Q: The target is a bacterial 7,8-dihydroneopterin aldolase, with this sequence: MDKVFIRGLEVLTTIGVYEWEKGIRQKLCFDLEMGFDNRPAAATDDINLALDYATLSRKICDHASSKVVELVETMAEQVAMLILADERVQWVKVTLTKPGAVPNAAGVGVEILRHRTPAASAC

The starting minibinder is: GLSLEEQFEKAMELARKVLPGGEVDQELINAIYKAHFYIRLAKSKKGKERAQRALDEFIELAKKKLQ

In silico complex, binder last:
Amino acid sequence: MDKVFIRGLEVLTTIGVYEWEKGIRQKLCFDLEMGFDNRPAAATDDINLALDYATLSRKICDHASSKVVELVETMAEQVAMLILADERVQWVKVTLTKPGAVPNAAGVGVEILRHRTPAASAC
Amino acid sequence: GLSLEEQFEKAMELARKVLPGGEVDQELINAIYKAHFYIRLAKSKKGKERAQRALDEFIELAKKKLQ
């Protein structure tokens, strides 16, 4: 299956378990891969048949900046579910990086893979 | 004198004045995490000295960015 990707999407948000983290905004980095069949858009050169990554990026940024969650695991899951709300997306890989949180590491984070659950029609 | 934790909390008061800006100051964020990391792990004399050095670096950086 083809995929659409968004790499290096930076979002300013409040995140972390420590009280001091709750009083600041910090940058999170998303790398996204989404299973999506690009052939219909390519066959017709029709933007309406493509995955609208610009609108999707805005939705992700709005979500991440409007919520205060403690765990990167929670944020990654929420973004995956937001992306899978588009029925044409068959799976999503969300890599979420929190830069600087561990000395001597460029970043720490999670990478999750979620597949669309077929409604009652097991594949 | 102030404990490492009390010094950290005072330094965070300065940092909060810097960090709400439009762009995130990643250098300052890194310094905060480093100080907090070593303070949490500080059990030995050497551990406490490392935590104090990281905290001093954080404080100096926060002061510089407020000028």

A: All structures and outcomes here are computed predictions, unverified by measurement.

Q: True or false: mutating the binder with R16Q, Y33H and G47A is predicted to cost it some binding.

A: False; predicted binding improves, and this variant becomes the running best. On helix 2, H33 keeps the tyrosine's packing on target W20, G100 and A101 and its hydrogen bond to target Q26, but loses the bonds to E21 and K98. Binder Q16, like the arginine, only grazes the target, and A47 makes no lasting contact. The contacts don't explain the gain, and no single mutation can be credited.

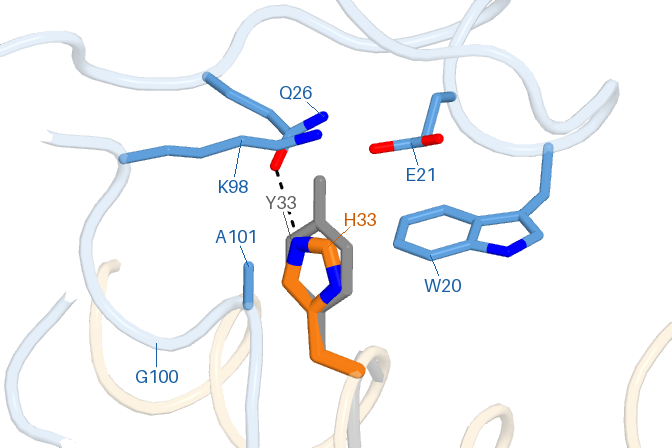
Y33H, with the old side chain gray, the new one orange, and target residues including W20, E21, Q26 and K98 blue. Dashes in these pictures mark polar contacts in a single prediction; some don't hold up in repeat predictions, and the text doesn't count them.

Q: Assume P20S and V24A are added. Is binding predicted to drop?

A: No, it's predicted to rise, and both carry forward. Binder position 20, on helix 1, has no lasting target contact as either residue, and A24 in the loop rests on target L12 as the valine does. Replacing proline may ease the helix backbone, but that is an inference.

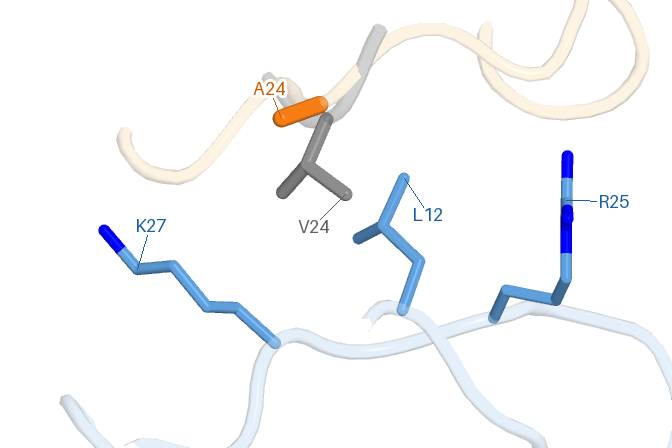
V24A beside target L12, R25 and K27.

Q: Does the G22D, I32V variant bind more tightly than the running best in the model?

A: Yes, more tightly, and it becomes the new running best. In the binder's loop, D22 lightly touches target L12 and R25, while V32 on helix 2 keeps the isoleucine's contact with target W20. Binder A24 loosens from L12, but Q16 now packs against target G23 and I24 and hydrogen-bonds to the G23 backbone. The pair may help by seating helix 1 better.

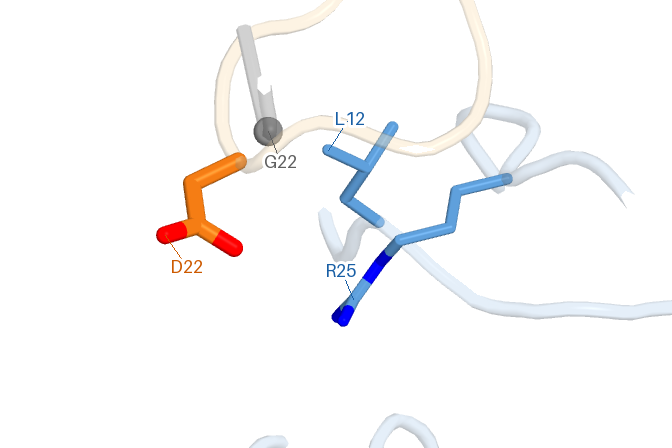
G22D near target L12 and R25.

Q: True or false: Q16R, S20D and Q26E would lower predicted binding.

A: True, sharply, so they are dropped. Binder R16 loses the glutamine's hydrogen bond and packing, and D20 loses the serine's light contacts. Binder E26 trades a hydrogen bond to the target P99 backbone for a salt bridge with target K27. Binder L19 also loses its backbone bond to target R25. One new charge pair apparently cannot replace these backbone anchors.

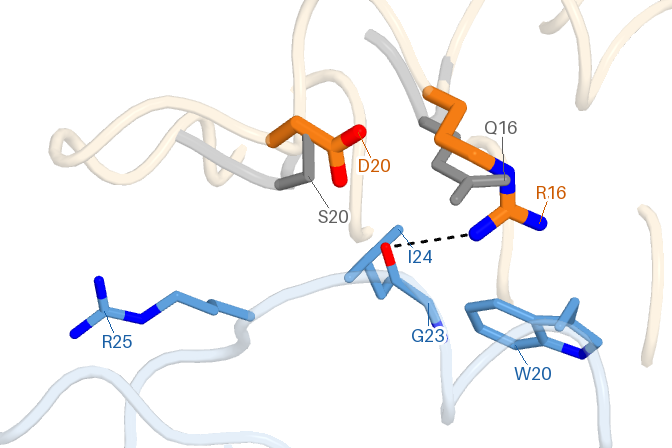
Q16R and S20D with target W20, G23, I24 and R25.

Q: Assume H33N and K34R are introduced. Is binding predicted to drop?

A: Yes, and the running best stands. Binder N33 stays against target G100 and A101 and bonds to the G100 backbone, but gives up the histidine's packing on target W20 and its bond to target Q26. Binder R34 lies on target P103 as the lysine does, so losing the ring is the likelier cause.

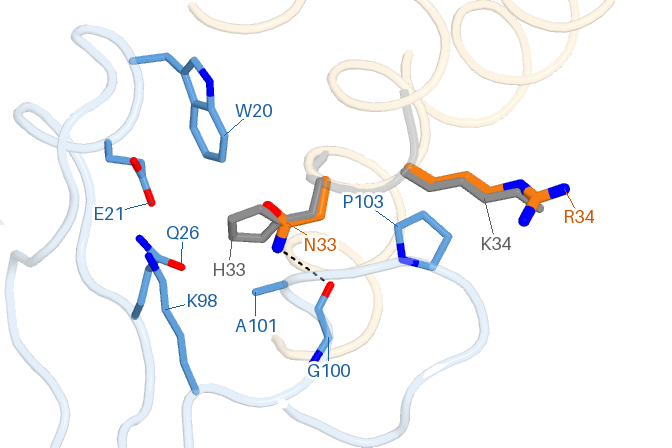
H33N and K34R with target W20, Q26, G100, A101 and P103.

Q: Is the L19E, H33M, R40L variant predicted to bind more tightly than the running best?

A: No, far less tightly, and the model cannot place it reliably. In the running best, L19 packs on target I24, H33 bonds to target Q26 and R40 bonds to target Y18. Putting a charge at a greasy contact while removing two hydrogen-bonding side chains plausibly undoes the interface, though the blame can't be divided.

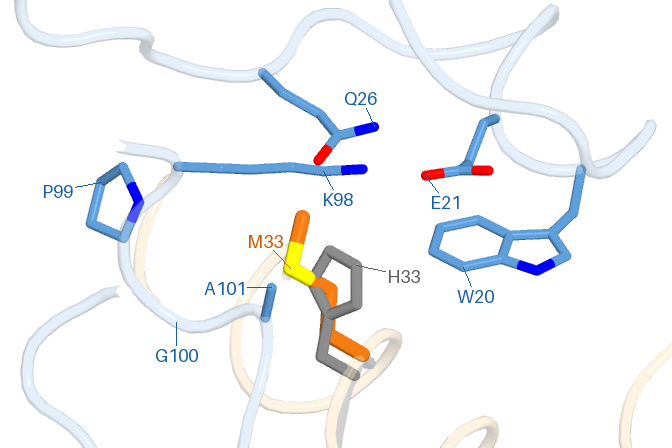
H33M with target W20, Q26, G100 and A101.

Q: True or false: A24L with N30T is expected to weaken binding.

A: True; predicted binding falls, and neither is kept. Binder L24 packs on target L12 and K27, where alanine only brushes L12. On helix 2, T30 keeps a faint contact with target G100 but loses the one with P99. Binder Q16 stops packing on target I24, so extra bulk in the loop may shift helix 1.

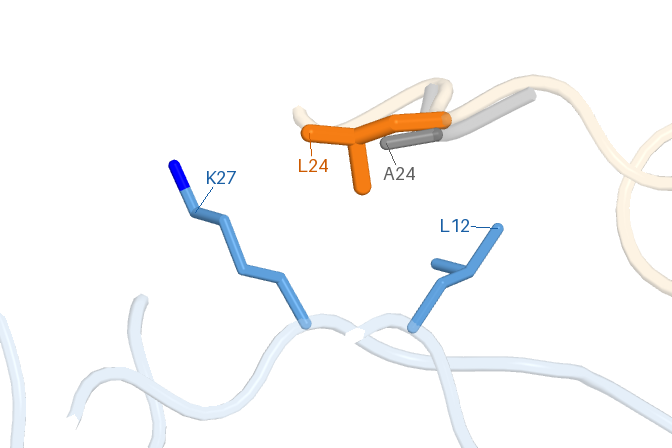
A24L beside target L12 and K27.

Q: Suppose S20A and H33N go in. Is binding predicted to drop?

A: Yes, so the running best is unchanged. Binder A20 skims target G23, I24 and R25 just as serine does. N33 again gains the target G100 backbone bond while letting go of target W20 and Q26. The same decline with a different companion mutation strengthens the case against asparagine here.

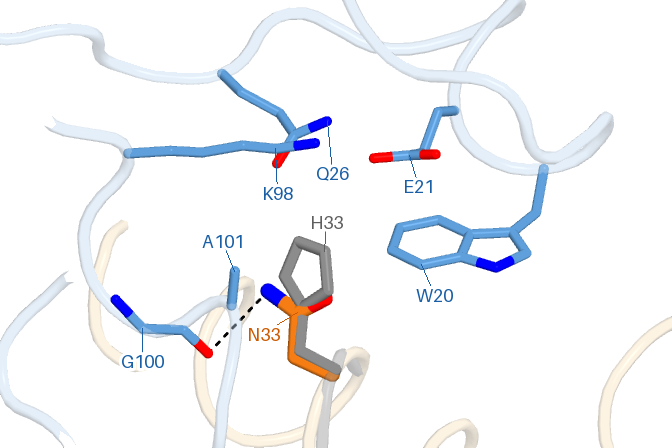
H33N with target W20, Q26, G100 and A101.

Q: Does the F8Y, K34F variant bind more tightly than the running best in the model?

A: No, much less tightly, and it is discarded. On helix 1, F8 packs against target W20, but Y8 hardly reaches it. Binder F34 keeps the contact with target P103. The tyrosine's hydroxyl may fit poorly beside the tryptophan, and new packing elsewhere, on target K27 and P99, doesn't compensate.

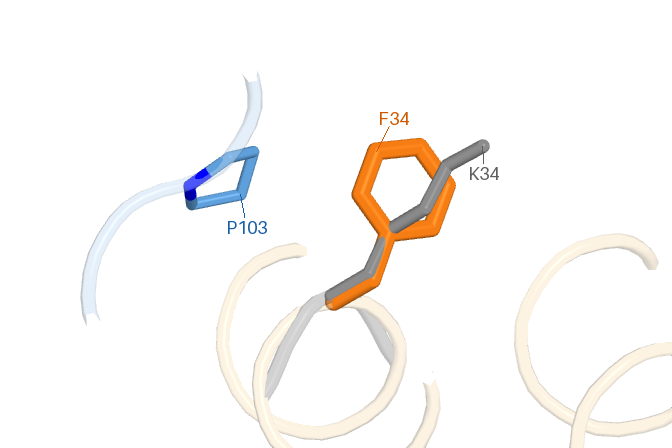
K34F beside target P103.

Q: True or false: L19K and R40E would cost the binder some predicted binding.

A: True, a great deal, so both are dropped. Binder K19 loses the leucine's contacts with target I24 and R25, and E40 loses the arginine's packing and hydrogen bond with target Y18. Binder Q16 and H36 also lose their bonds to target G23 and W20, suggesting that both helices loosen.

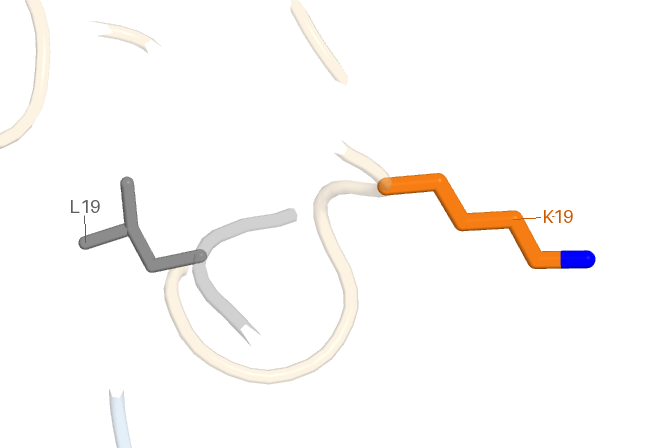
L19K, with the old binder laid onto the new pose and no target residue close enough to draw.

Q: Assume V32L, H36Q and Y38Q are introduced. Is binding predicted to drop?

A: Yes, steeply, and none is kept. All three sit on helix 2. L32 still packs on target W20, and Q38 loses only faint contacts with target P103 and N104. Q36 touches W20 but lacks the histidine's hydrogen bond to it and its packing on target Y18, and binder R40 loses its Y18 bond too. That makes H36Q the leading suspect.

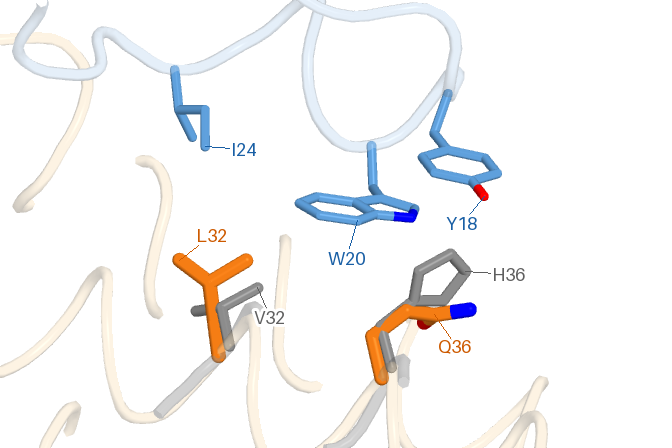
H36Q and V32L with target Y18, W20 and I24.

Q: Is the Q16L, E23Q variant predicted to bind more tightly than the running best?

A: No, less tightly, so it is set aside. Binder L16 still packs on target G23, but it has no amide to bond with that backbone, and it loses packing on target I24. Binder position 23 only grazes target L12 either way, so the loss probably comes from position 16.

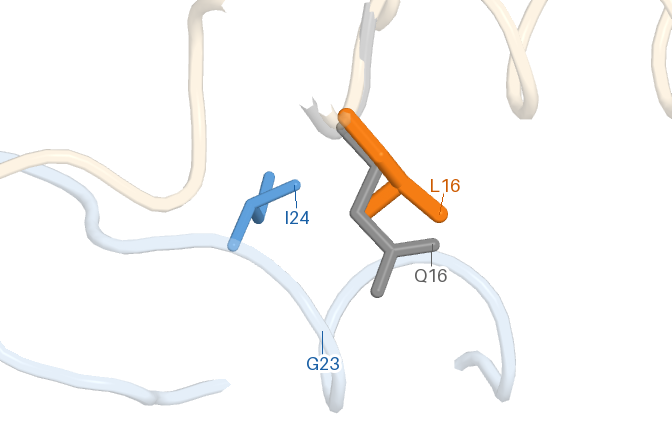
Q16L with target G23 and I24.

Q: True or false: Q16S, H33F and F37L are predicted to reduce binding.

A: True, and the running best stays. Binder S16 seems too short to hold target G23 and I24. F33 packs broadly, on target W20, E21, Q26, G100 and A101, but cannot make the histidine's hydrogen bond. L37 keeps the contact with target P103, while binder I29 and R40 lose packing on target Q26 and Y18. Broader packing apparently doesn't offset these losses.

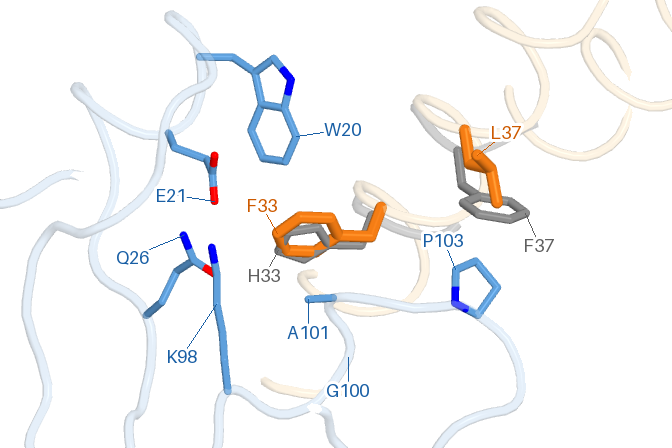
H33F and F37L with target W20, E21, Q26, A101 and P103.

Q: Suppose M12Y and L19K are made. Is binding predicted to drop?

A: Yes, by a large margin, and both are dropped. Binder Y12 keeps the methionine's packing on target W20, adding a bond to its backbone and contact with target I24. But K19 again loses hold of the target, and binder Q16 no longer packs on G23 or I24. Any benefit from the tyrosine may be masked by losing the leucine.

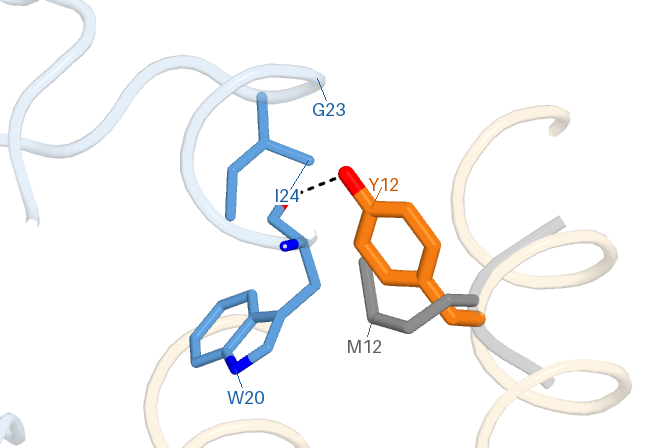
M12Y with target W20, G23 and I24.

Q: Does the I29F, R40Y variant bind more tightly than the running best in the model?

A: No, far less tightly, so it isn't kept. Binder F29 extends the isoleucine's packing on target Q26 to W20 and I24, but Y40 loses target Y18 altogether. Binder H33 switches its hydrogen bond from target Q26 to the A101 backbone. The larger ring may displace H33, adding to the likely cost of removing the arginine.

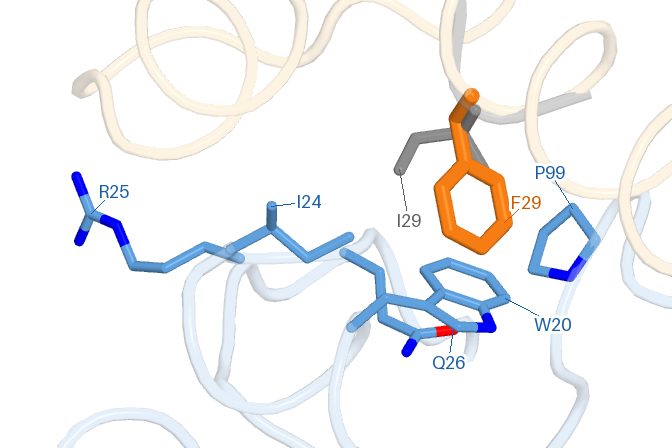
I29F with target W20, I24 and Q26.

Q: True or false: K34H with F37G would cost some predicted binding.

A: True, and neither carries forward. Binder K34 and F37 both pack on target P103, whereas H34 and G37 only brush it. A new bond from binder H33 to the target A101 backbone doesn't make up for that. The proline ring seems to need nonpolar cover, and glycine may also destabilize helix 2.

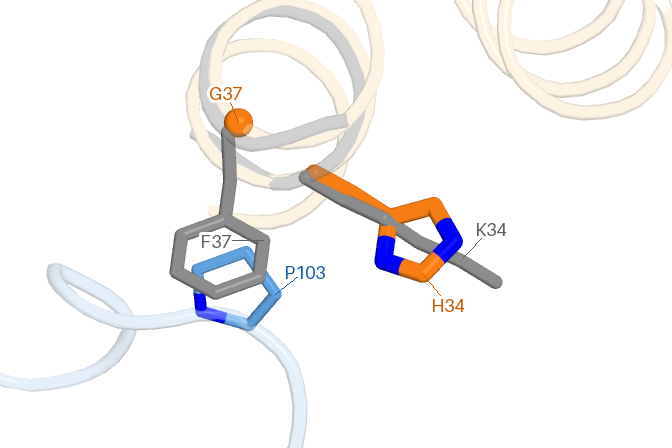
K34H and F37G beside target P103.

Q: Assume F8M, Q26V and H36K are introduced. Is binding predicted to drop?

A: Yes, greatly, with no dependable bound arrangement, so the running best stands. The mutations remove two binder rings from target W20, one of which also covers Y18, along with the amide that bonds to the target P99 backbone. Any of these could be responsible.

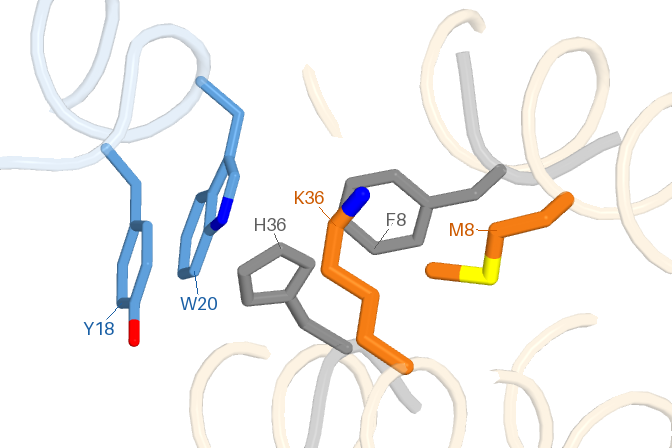
H36K and F8M with target Y18 and W20.

Q: Is the A24I, H33L variant predicted to bind more tightly than the running best?

A: No, much less tightly, and it is dropped. Its position on the target is too uncertain to read contacts from. Binder L33 has neither the histidine's flat ring for target W20 nor its nitrogens for target Q26. Binder I24 adds bulk where alanine only skims target L12, which may contribute too.

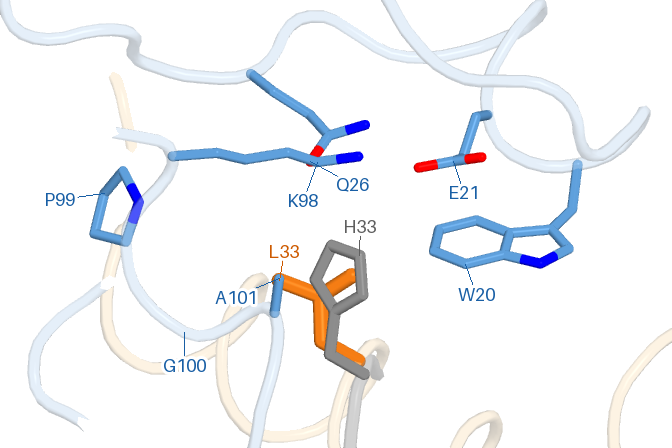
H33L with target W20, Q26, G100 and A101.

Q: True or false: L19N and D22F are predicted to weaken binding.

A: True, severely, and neither is kept. Binder N19 still packs on target I24 and bonds to the R25 backbone, while F22 grazes target L12 and R25 as the aspartate does. The clearest change is indirect: binder Q16 loses its hold on target G23 and I24. Positions 19 and 22 may help set it in place.

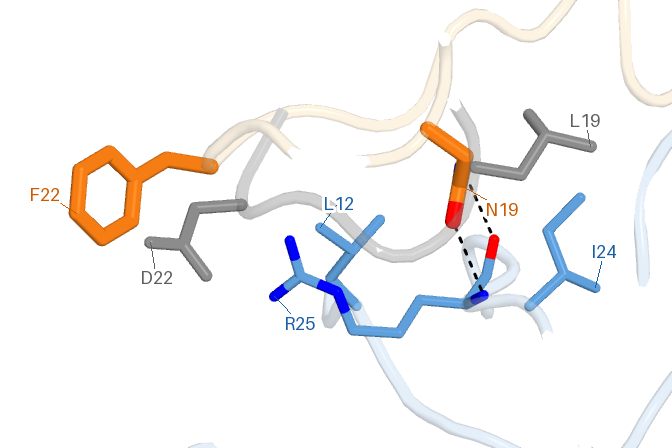
L19N and D22F with target L12, I24 and R25.

Q: Which design is best overall?

A: The one carrying R16Q, P20S, G22D, V24A, I32V, Y33H and G47A, predicted to bind far better than the start: GLSLEEQFEKAMELAQKVLSGDEADQELINAVHKAHFYIRLAKSKKAKERAQRALDEFIELAKKKLQ

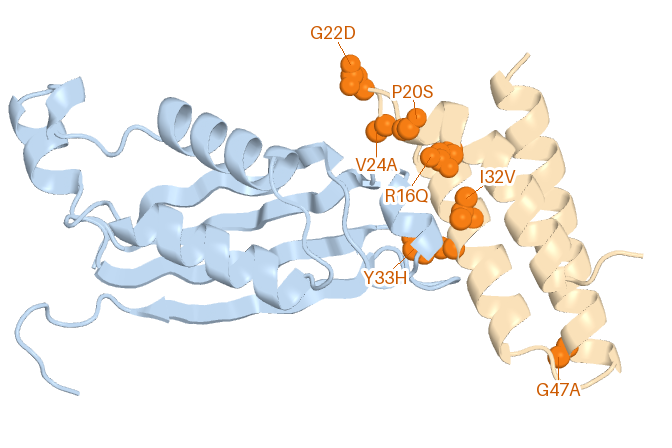
The final complex, with the target pale blue, the binder pale orange and side chains that differ from the start as orange spheres.

Q: What does this target want from a binder?

A: The predictions favor surrounding target W20 with nonpolar binder residues F8, M12 and V32, plus histidines at 33 and 36, whose rings both pack and hydrogen-bond. H33 also reaches target Q26, while H36 and R40 hold target Y18. Along target G23 to R25, they favor glutamine at binder position 16 and leucine at 19. On the other side, binder Q26 bonds to the target P99 backbone, and K34 and F37 cover P103.

They disfavor polar or charged residues at binder position 19, bulk at 24, stripping the side chain from 37, and replacing Q16, H33, H36 or R40. These preferences are inferred from combined mutations, but extra packing repeatedly fails to rescue predicted binding when existing anchors are lost.